A nanobody against a Pam3 gp18 domain-containing protein

Our starting design is a 125-residue nanobody set against a cyanophage baseplate Pam3 plug gp18 domain-containing protein from Alcaligenaceae. Every structure and binding effect here is a computed prediction, and nothing has been measured. Residues are numbered sequentially along each chain, not by an antibody scheme.

Target sequence: MIEITLKAGSANAHQRFTQRLGDNLLEFRVNYLAYQEVPLWVLDIYRDGAPVALGLGLNSGAVMTEGYNLPDDIGRLIFVGAEATLDNLGKDNHLVWLPA

Starting design: QVQLQESGGGLVQPGGSLRLSCAASGLTSSAYILGWFRQAPGKEREFVAMIFLQTGVTDYADSVKGRFTISRDNGKNTVYLQMDSLKPEDTAVYYCAAWSPGKYDYYNANTVDSWGQGTQVTVSS

Predicted structure:
């Protein structure tokens, strides 16, 4: 099990990093969408330059892999803790990966 | 302070079933993991099962997969371990465990922040 580090604040409102999860090297793009009616943090996931999952809301209690036809070897991705705000991301909440 | 109280241990025949309960109090976040370890005589505590309280996501030790089920009661901060198809090698003291938010290496007993007092499970003819 791995906690994926997320950074809060306007300086990190558009963050991008690679993360190895099991045998997969993935690119995570995390963006704060201030222009939405309800502002939110959104996760996009790429593998080898191709999208794996786009537009995943970082909502408190989300099981982000539930209900999606993701590749079986990705595992489970959950977001737990307090509702995410611009300033509390990765501080009061946690993006967590578990193997399949 | 997180406090944990187990119940439901006892003596059962091989192939039988037991249900353990753990009532938790003092949880300060929705991001806690609750779970179970067990300790057989002369052995170290070993991971059995865990549940993320907020999401219901679970994991199990390979030795209990398909036989044990962890679950939680809605809104009461109580978790259950349903143990089916019990074997003599399941004989142990079972401990409820709690992990603070951000401590997600749940296979490692040293990462547990709070323990219950334990409940004895004995599987014998």
């Amino acid at each position: 099990m791995i906690e994926i580090t997320l950074k809060a604040g306007s300086a990190n409102a558009h963050q991008r990093f690679t993360q190895r999860l099991g045998d997969n090297l993935l690119e995570f793009r995390v963006n704060y969408l201030a222009y939405q009616e309800v502002p939110l943090w959104v996760l996009d996931i790429y593998r080898d330059g191709a999208p794996v999952a786009l537009g995943l809301g970082l909502n408190s209690g989300a099981v982000m892999t539930e209900g999606y036809n993701l590749p079986d070897d990705i595992g489970r991705l959950i977001f737990v803790g307090a509702e995410a705000t611009l300033d509390n991301l990765g501080k009061d909440n946690h993006l967590v990966w578990l193997p399949a | 302070q997180v406090q944990l109280q187990e119940s439901g241990g006892g003596l059962v025949q091989p192939g039988g079933s037991l249900r353990l309960s753990c009532a938790a109090s003092g949880l300060t976040s929705s991001a806690y993991i609750l779970g179970w370890f067990r300790q057989a005589p002369g052995k170290e505590r070993e991971f059995v099962a865990m549940i993320f309280l907020q999401t219901g996501v679970t994991d199990y030790a390979d030795s209990v997969k398909g036989r044990f089920t962890i679950s939680r009661d809605n809104g009461k901060n109580t978790v259950y371990l349903q143990m089916d198809s019990l074997k003599p090698e399941d004989t142990a003291v079972y401990y409820c465990a709690a992990w603070s938010p951000g401590k997600y290496d749940y296979y490692n007993a040293n990462t547990v922040d709070s323990w219950g007092q334990g409940t004895q499970v004995t599987v014998s003819s």

The nanobody sits across several target strands and the neighbouring N-terminus. From its CDR2, Phe52, Thr55 and Val57 cover a largely nonpolar target patch of Met1, Gly61, Val63, Ile78 and Leu98, while Gln54 and Thr58 supply hydrogen bonds. From CDR3, Pro101, Tyr104 and Tyr106 lie against the target's Met1, Glu3, His94, Val96 and Leu98. In CDR1, Ala31 touches the target's Val80.

Q: If you try V57M in the binder's CDR2, what do you anticipate for binding?

A: A predicted decline. Valine rests against the target's Val63 and Leu98. Methionine keeps Leu98 but leaves Val63 for Arg76 and Ile78, which suggests that a long, flexible side chain fits this spot less well. We keep the starting design.

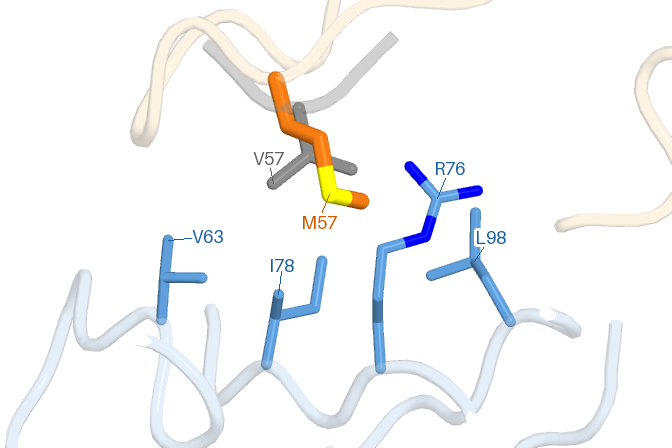
V57M near the target's Val63, Arg76, Ile78 and Leu98, with the old side chain gray, the new one orange and target residues blue. Here and below, any dashes link polar atoms that lie close in one sampled model; a bond that most other predictions lack is treated as absent in the text.

Q: Is W99R, in CDR3, better, worse or the same for binding?

A: Better, by prediction. Neither tryptophan nor arginine makes a lasting contact with the target, so the effect is probably indirect. The binder's Met50 now reaches the target's Met1, and Phe52 reaches Val96, while Tyr104 lets go of Met1 and Tyr106 of Leu98. W99R carries forward.

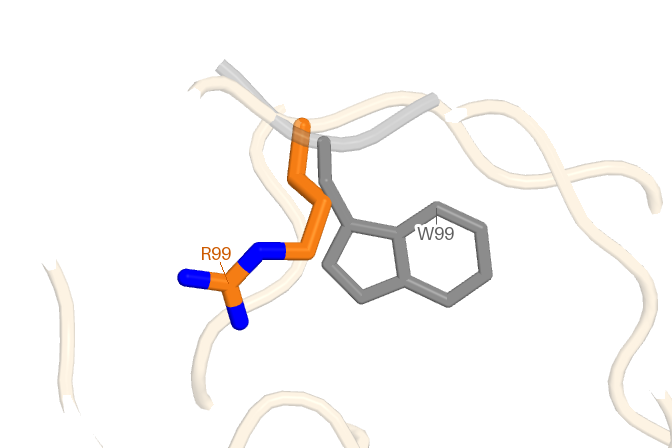
W99R, with no target residue near enough to draw.

Q: Does F52Y/P101S, spanning CDR2 and CDR3, bind more strongly or more weakly than the best design so far?

A: Far more weakly in the prediction, which finds no reliable placement for the binder. Phe52 had been nestled among the target's Met1, Ile78, Val96 and Leu98, and Pro101 lay against His94. A hydroxyl in nonpolar surroundings could be costly, as could losing proline's rigidity, but this pair cannot tell us which. We drop both.

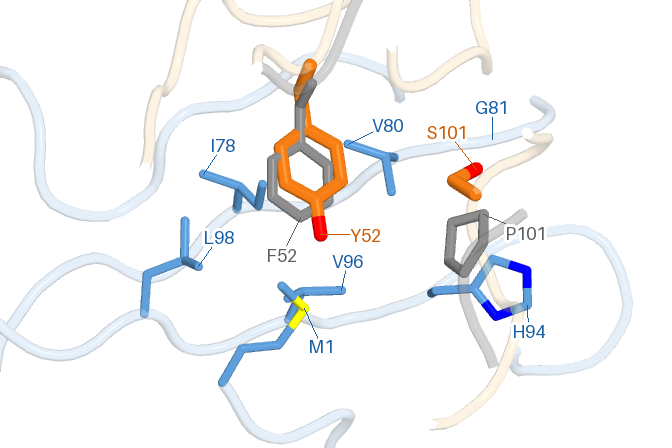
F52Y/P101S with the target's Met1, Ile78, Val80, His94, Val96 and Leu98.

Q: Does N108I, in CDR3, weaken binding?

A: No, predicted binding looks unaffected. Neither side chain holds on to the target. Elsewhere, the binder's Ile33 meets the target's Met1 and Asp59 forms a salt bridge with Arg76, while Tyr106 leaves Met1. These shifts bring no net benefit, so Asn108 stays.

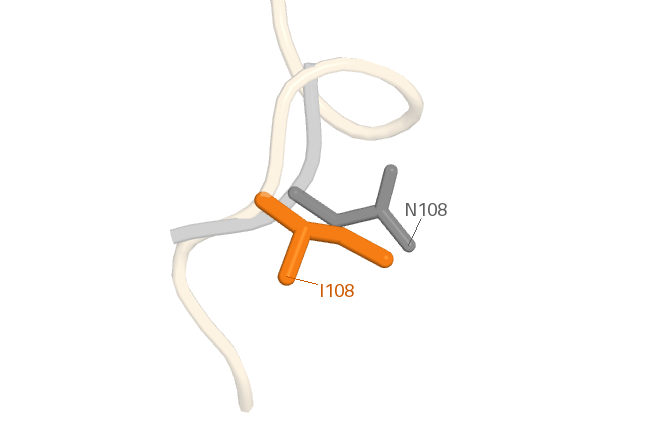
N108I, with no target residue within drawing range.

Q: Is Q54Y/Y106M, in CDR2 and CDR3, likely to harm binding?

A: Yes, the predicted harm is large, and the pose becomes uncertain. Gln54 had hydrogen-bonded to the target's Ser60 and the backbone of Gly81, while lying against Gly61 and Val80. Tyr106 had touched the target's Met1 and hydrogen-bonded to Glu3. A bulky ring may be unable to copy glutamine's bonds, and methionine has no hydroxyl, but their effects are not separated here. Neither is kept.

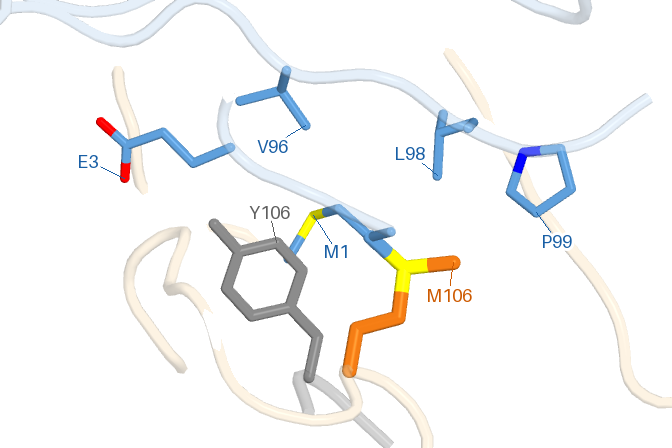
Y106M beside the target's Met1, Glu3, Val96, Leu98 and Pro99.

Q: Does A31D/G102W, in CDR1 and CDR3, outperform the best design so far?

A: No, it is predicted to underperform. Aspartate touches the target's Gly81 where alanine touched Val80. Tryptophan reaches the target's His94, but glycine's backbone hydrogen bond to Glu3 is gone, and the binder's Phe52 loses Val96 and Leu98. The added charge or bulk may nudge the binder off the nonpolar patch, and we leave both changes behind.

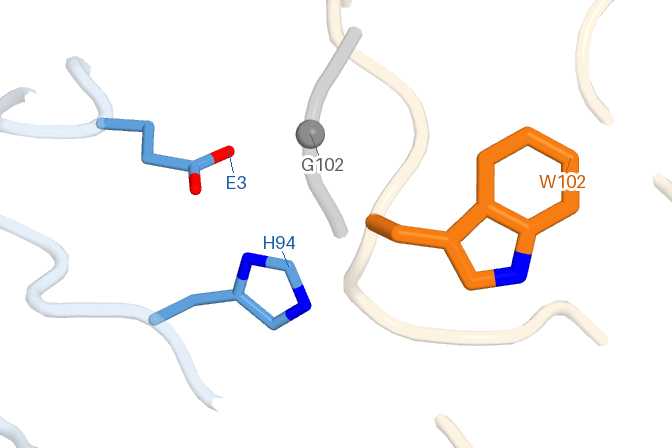
G102W with the target's Glu3 and His94.

Q: What would you anticipate from F52V/Q54E, both in CDR2?

A: A steep predicted decline, with no dependable pose. Valine is probably too short to span the target's Met1, Ile78, Val96 and Leu98 as phenylalanine does. Glutamate resembles glutamine in shape, but it is charged and cannot donate a hydrogen bond to a backbone carbonyl, which may matter at the target's Gly81. Either change could be responsible, and both are discarded.

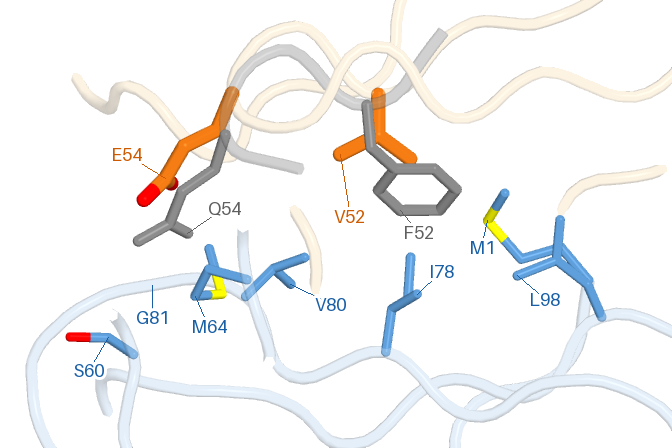
F52V/Q54E with the target's Met1, Ser60, Ile78, Val80, Gly81 and Leu98.

Q: Is Y106G, in CDR3, better, worse or the same?

A: Better, as modelled. Tyrosine's side-chain contact with the target's Met1 and its hydrogen bond to Glu3 give way to a backbone-to-backbone hydrogen bond with Met1. The binder's Ile33 and Tyr104 also settle against Met1, and Asp59 forms a salt bridge with the target's Arg76. Glycine's small size and flexibility plausibly let the two main chains meet. Y106G joins W99R in the best design so far.

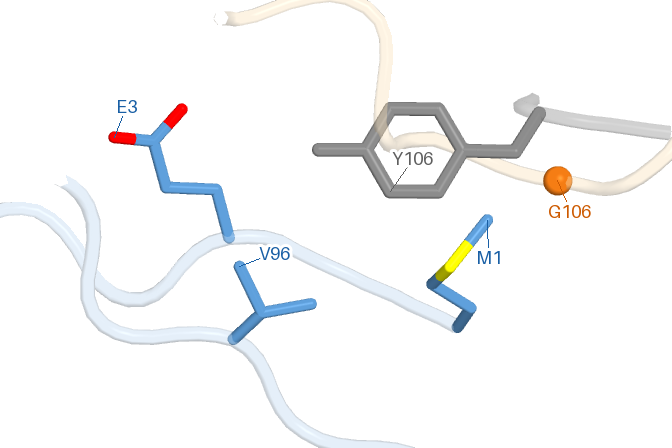
Y106G near the target's Met1, Glu3 and Val96.

Q: Stronger or weaker: which word fits Y104G/D105Y, in CDR3?

A: Weaker, by a wide predicted margin. Tyr104 had covered the target's Met1, Glu3, His94 and Val96, whereas glycine offers only a backbone hydrogen bond to Glu3. Asp105 had bonded to the backbone of that same glutamate, and its replacement merely grazes Met1. The binder's Val57 also loses the target's Leu98. A ring one position along apparently cannot replace what is removed, so we keep neither change.

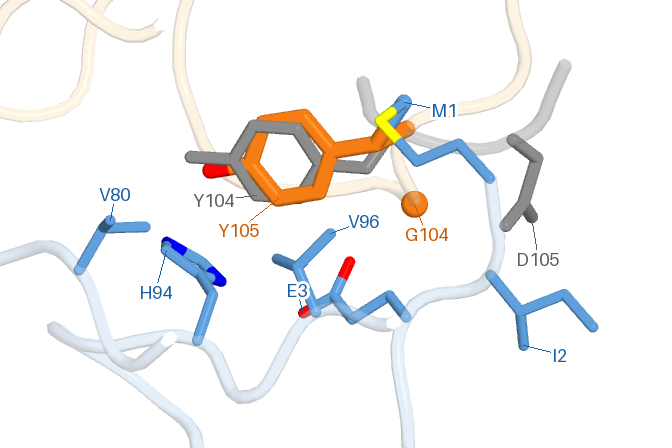
Y104G/D105Y with the target's Met1, Ile2, Glu3, His94 and Val96.

Q: Does T58Y/Y107H, in CDR2 and CDR3, weaken binding?

A: No, the prediction is about level. Binder position 58 bonds to the target's Arg76 through its backbone, which tyrosine can do as well as threonine. Histidine leans on the target's Met1 as Tyr107 did, and the binder's Phe52 adds Val80. With no clear gain, the pair is not adopted.

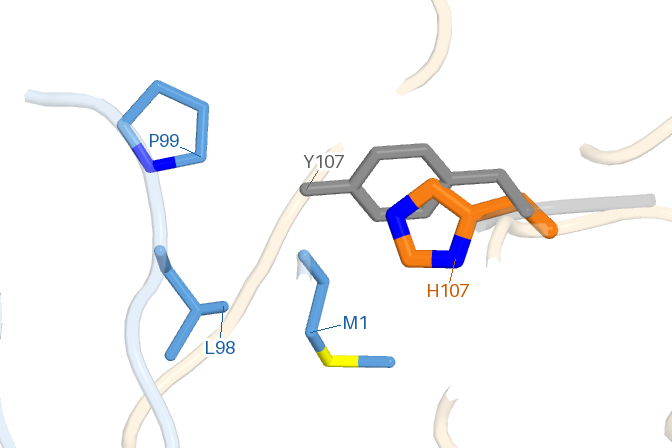
Y107H beside the target's Met1, Leu98 and Pro99.

Q: Is Y104N, in CDR3, likely to be harmful?

A: Yes, it is predicted to be very harmful. Asparagine only brushes the target's Met1 and Glu3, giving up tyrosine's hold on His94 and Val96. The binder's Gly106 and Tyr107 also lose the target's Met1, and a new salt bridge from Arg99 to Glu3 does not compensate. The broad ring seems to support its neighbours' contacts as well as its own. Tyr104 stays.

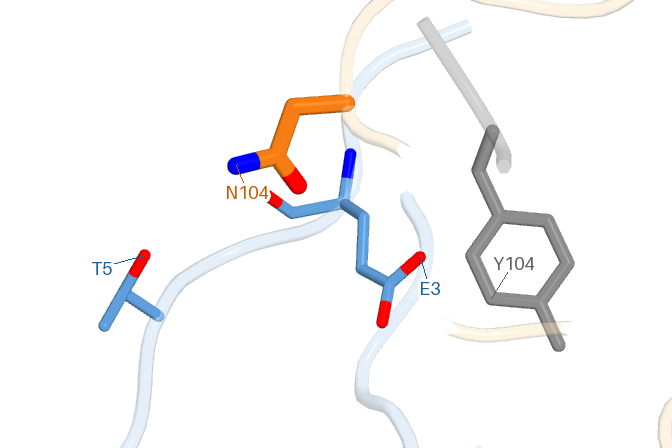
Y104N with the target's Glu3 and Thr5, the old binder laid onto the new pose.

Q: Does T55V/N108S, in CDR2 and CDR3, outperform the best design so far?

A: No, they are predicted to perform alike. Valine, nearly threonine's shape, keeps the target's Gly61 and Val63 and adds Val80, so the hydroxyl appears dispensable. Position 108 again has no lasting contact, and the binder's Tyr104 slips off the target's Met1. We take neither change.

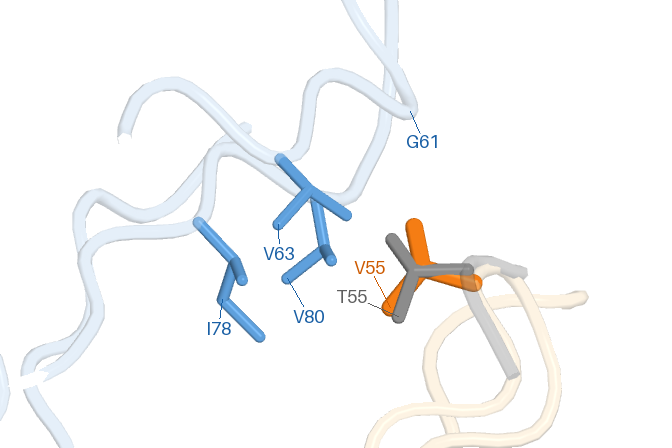
T55V with the target's Gly61, Val63, Ile78 and Val80.

Q: If you try V57A/K103R, in CDR2 and CDR3, what do you anticipate?

A: A predicted improvement. Lys103 had no stable partner, but arginine lies along the target's Glu3, forms a salt bridge with it, and hydrogen-bonds to its backbone and to Thr5. Its flat guanidinium group suits such a network. The binder's Tyr104 also pairs backbones with Glu3.

Alanine, meanwhile, trades the target's Val63 and Leu98 for Ile78. The binder's Thr55 likewise moves from Val63 to Ile78, and Phe52 gains Val80, while Ala31 loses Val80 and Asp59 loses its salt bridge. Arginine's bonds are a tempting explanation, but neither change is tested alone. Both carry forward.

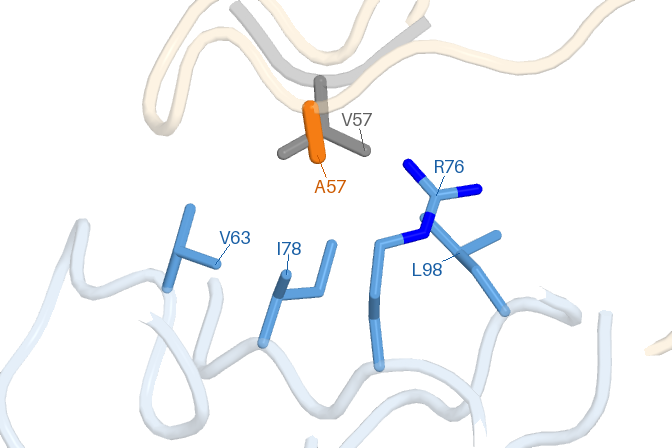
V57A with the target's Val63, Arg76, Ile78 and Leu98.

Q: Is T58E, in CDR2, better, worse or the same?

A: The same, by prediction. You might expect glutamate to pair with the target's Arg76, but it only preserves the backbone hydrogen bond. As with tyrosine here, the side chain seems to matter little. Thr58 remains.

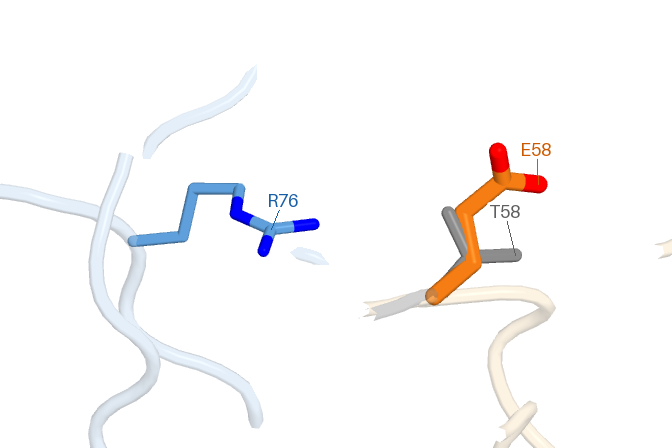
T58E beside the target's Arg76.

Q: Does F52Y by itself, in CDR2, make binding stronger or weaker?

A: Much weaker in the model, with no trustworthy pose. Phenylalanine sits among the target's Met1, Ile78, Val80 and Leu98, and the only addition is a hydroxyl. The likely reading is that this nonpolar site has no room or bonding partner for it. That could also account for the F52Y/P101S result. Phe52 stays.

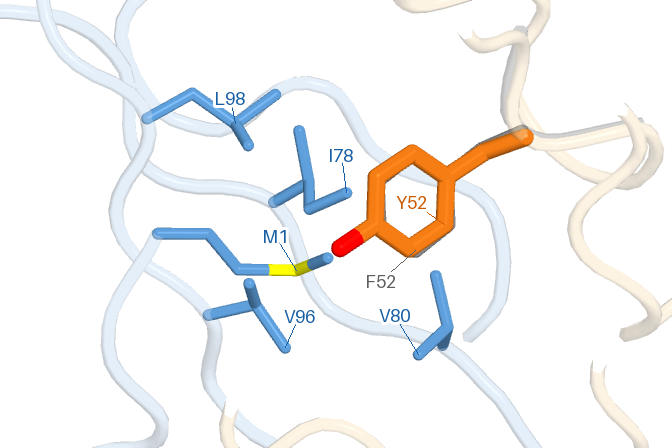
F52Y among the target's Met1, Ile78, Val80, Val96 and Leu98.

Q: Does D59Y, in CDR2, weaken binding?

A: Yes, the predicted loss is large, and the binder's placement becomes doubtful. Asp59 only skims the target's Arg76 and Pro99, so its contacts do not explain this. The ring may crowd the site, or the negative charge near Arg76 may matter. We keep the aspartate.

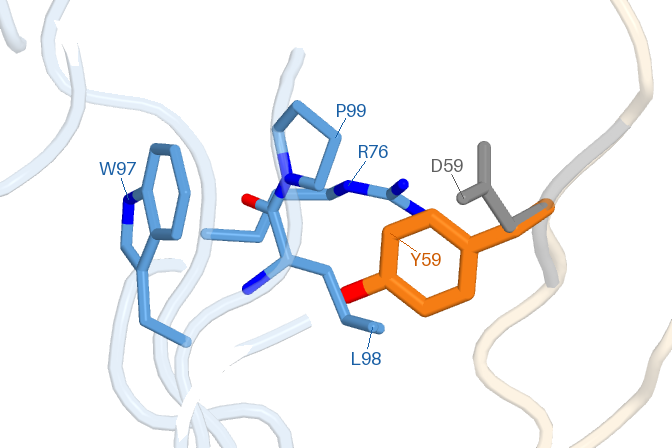
D59Y laid onto the earlier design's pose, with the target's Arg76, Trp97, Leu98 and Pro99.

Q: Is Y104G alone, in CDR3, likely to be harmful?

A: Yes, severely so in the prediction. Tyrosine rests on the target's Met1, His94 and Val96 while its backbone bonds to Glu3, and glycine hardly reaches Met1 or Glu3. The binder's Arg103 loses its grip on the target's Glu3 too. New contacts from the binder's Ala31, Met50 and Phe52 to Val80, Leu98 and Val96, respectively, do not make up for it. As with asparagine, losing the ring seems to unseat the loop, so the change is dropped.

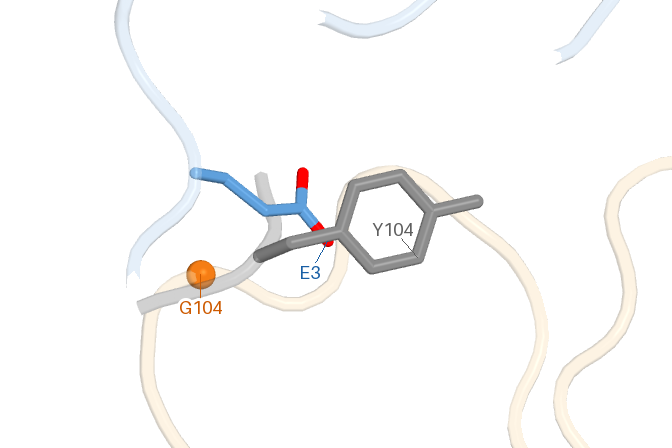
Y104G with the target's Glu3, the old binder laid onto the new pose.

The best design overall carries V57A/W99R/K103R/Y106G. It is predicted to bind far better than the start, with a confidently modelled interface.

Final design: QVQLQESGGGLVQPGGSLRLSCAASGLTSSAYILGWFRQAPGKEREFVAMIFLQTGATDYADSVKGRFTISRDNGKNTVYLQMDSLKPEDTAVYYCAARSPGRYDGYNANTVDSWGQGTQVTVSS

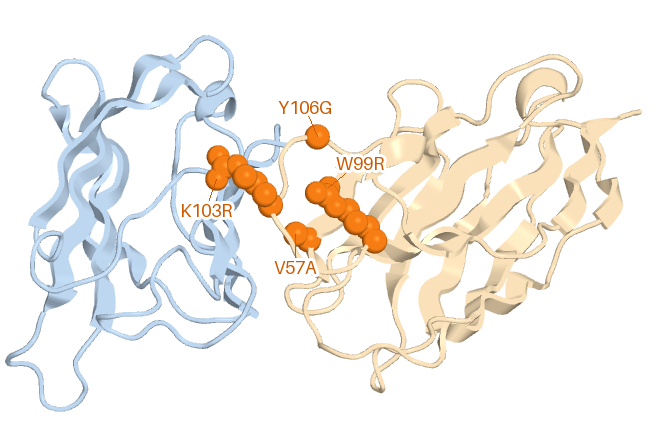
The whole final complex, with the target pale blue, the binder pale orange and side chains that differ from the start as orange spheres.

So what does this target want? The predictions favor two aromatic anchors on the binder: phenylalanine at 52, against the target's Met1, Ile78, Val80 and Leu98, and tyrosine at 104, across Met1, His94 and Val96. They also favor a CDR3 that follows the target's N-terminus, with glycine at 106 bonding to the backbone of Met1 and Asp105 to that of Glu3. Arginine at 103, reaching Glu3 and Thr5, is favored together with alanine at 57, and arginine at 99 appears to help indirectly. Gln54 is worth keeping for its bonds to the target's Ser60 and Gly81, though it is only ever changed in pairs.

Binder positions 55, 58, 107 and 108 look tolerant of the replacements tried. The predictions argue against a hydroxyl on the ring at 52, a small residue at 104, methionine at 57 and tyrosine at 59.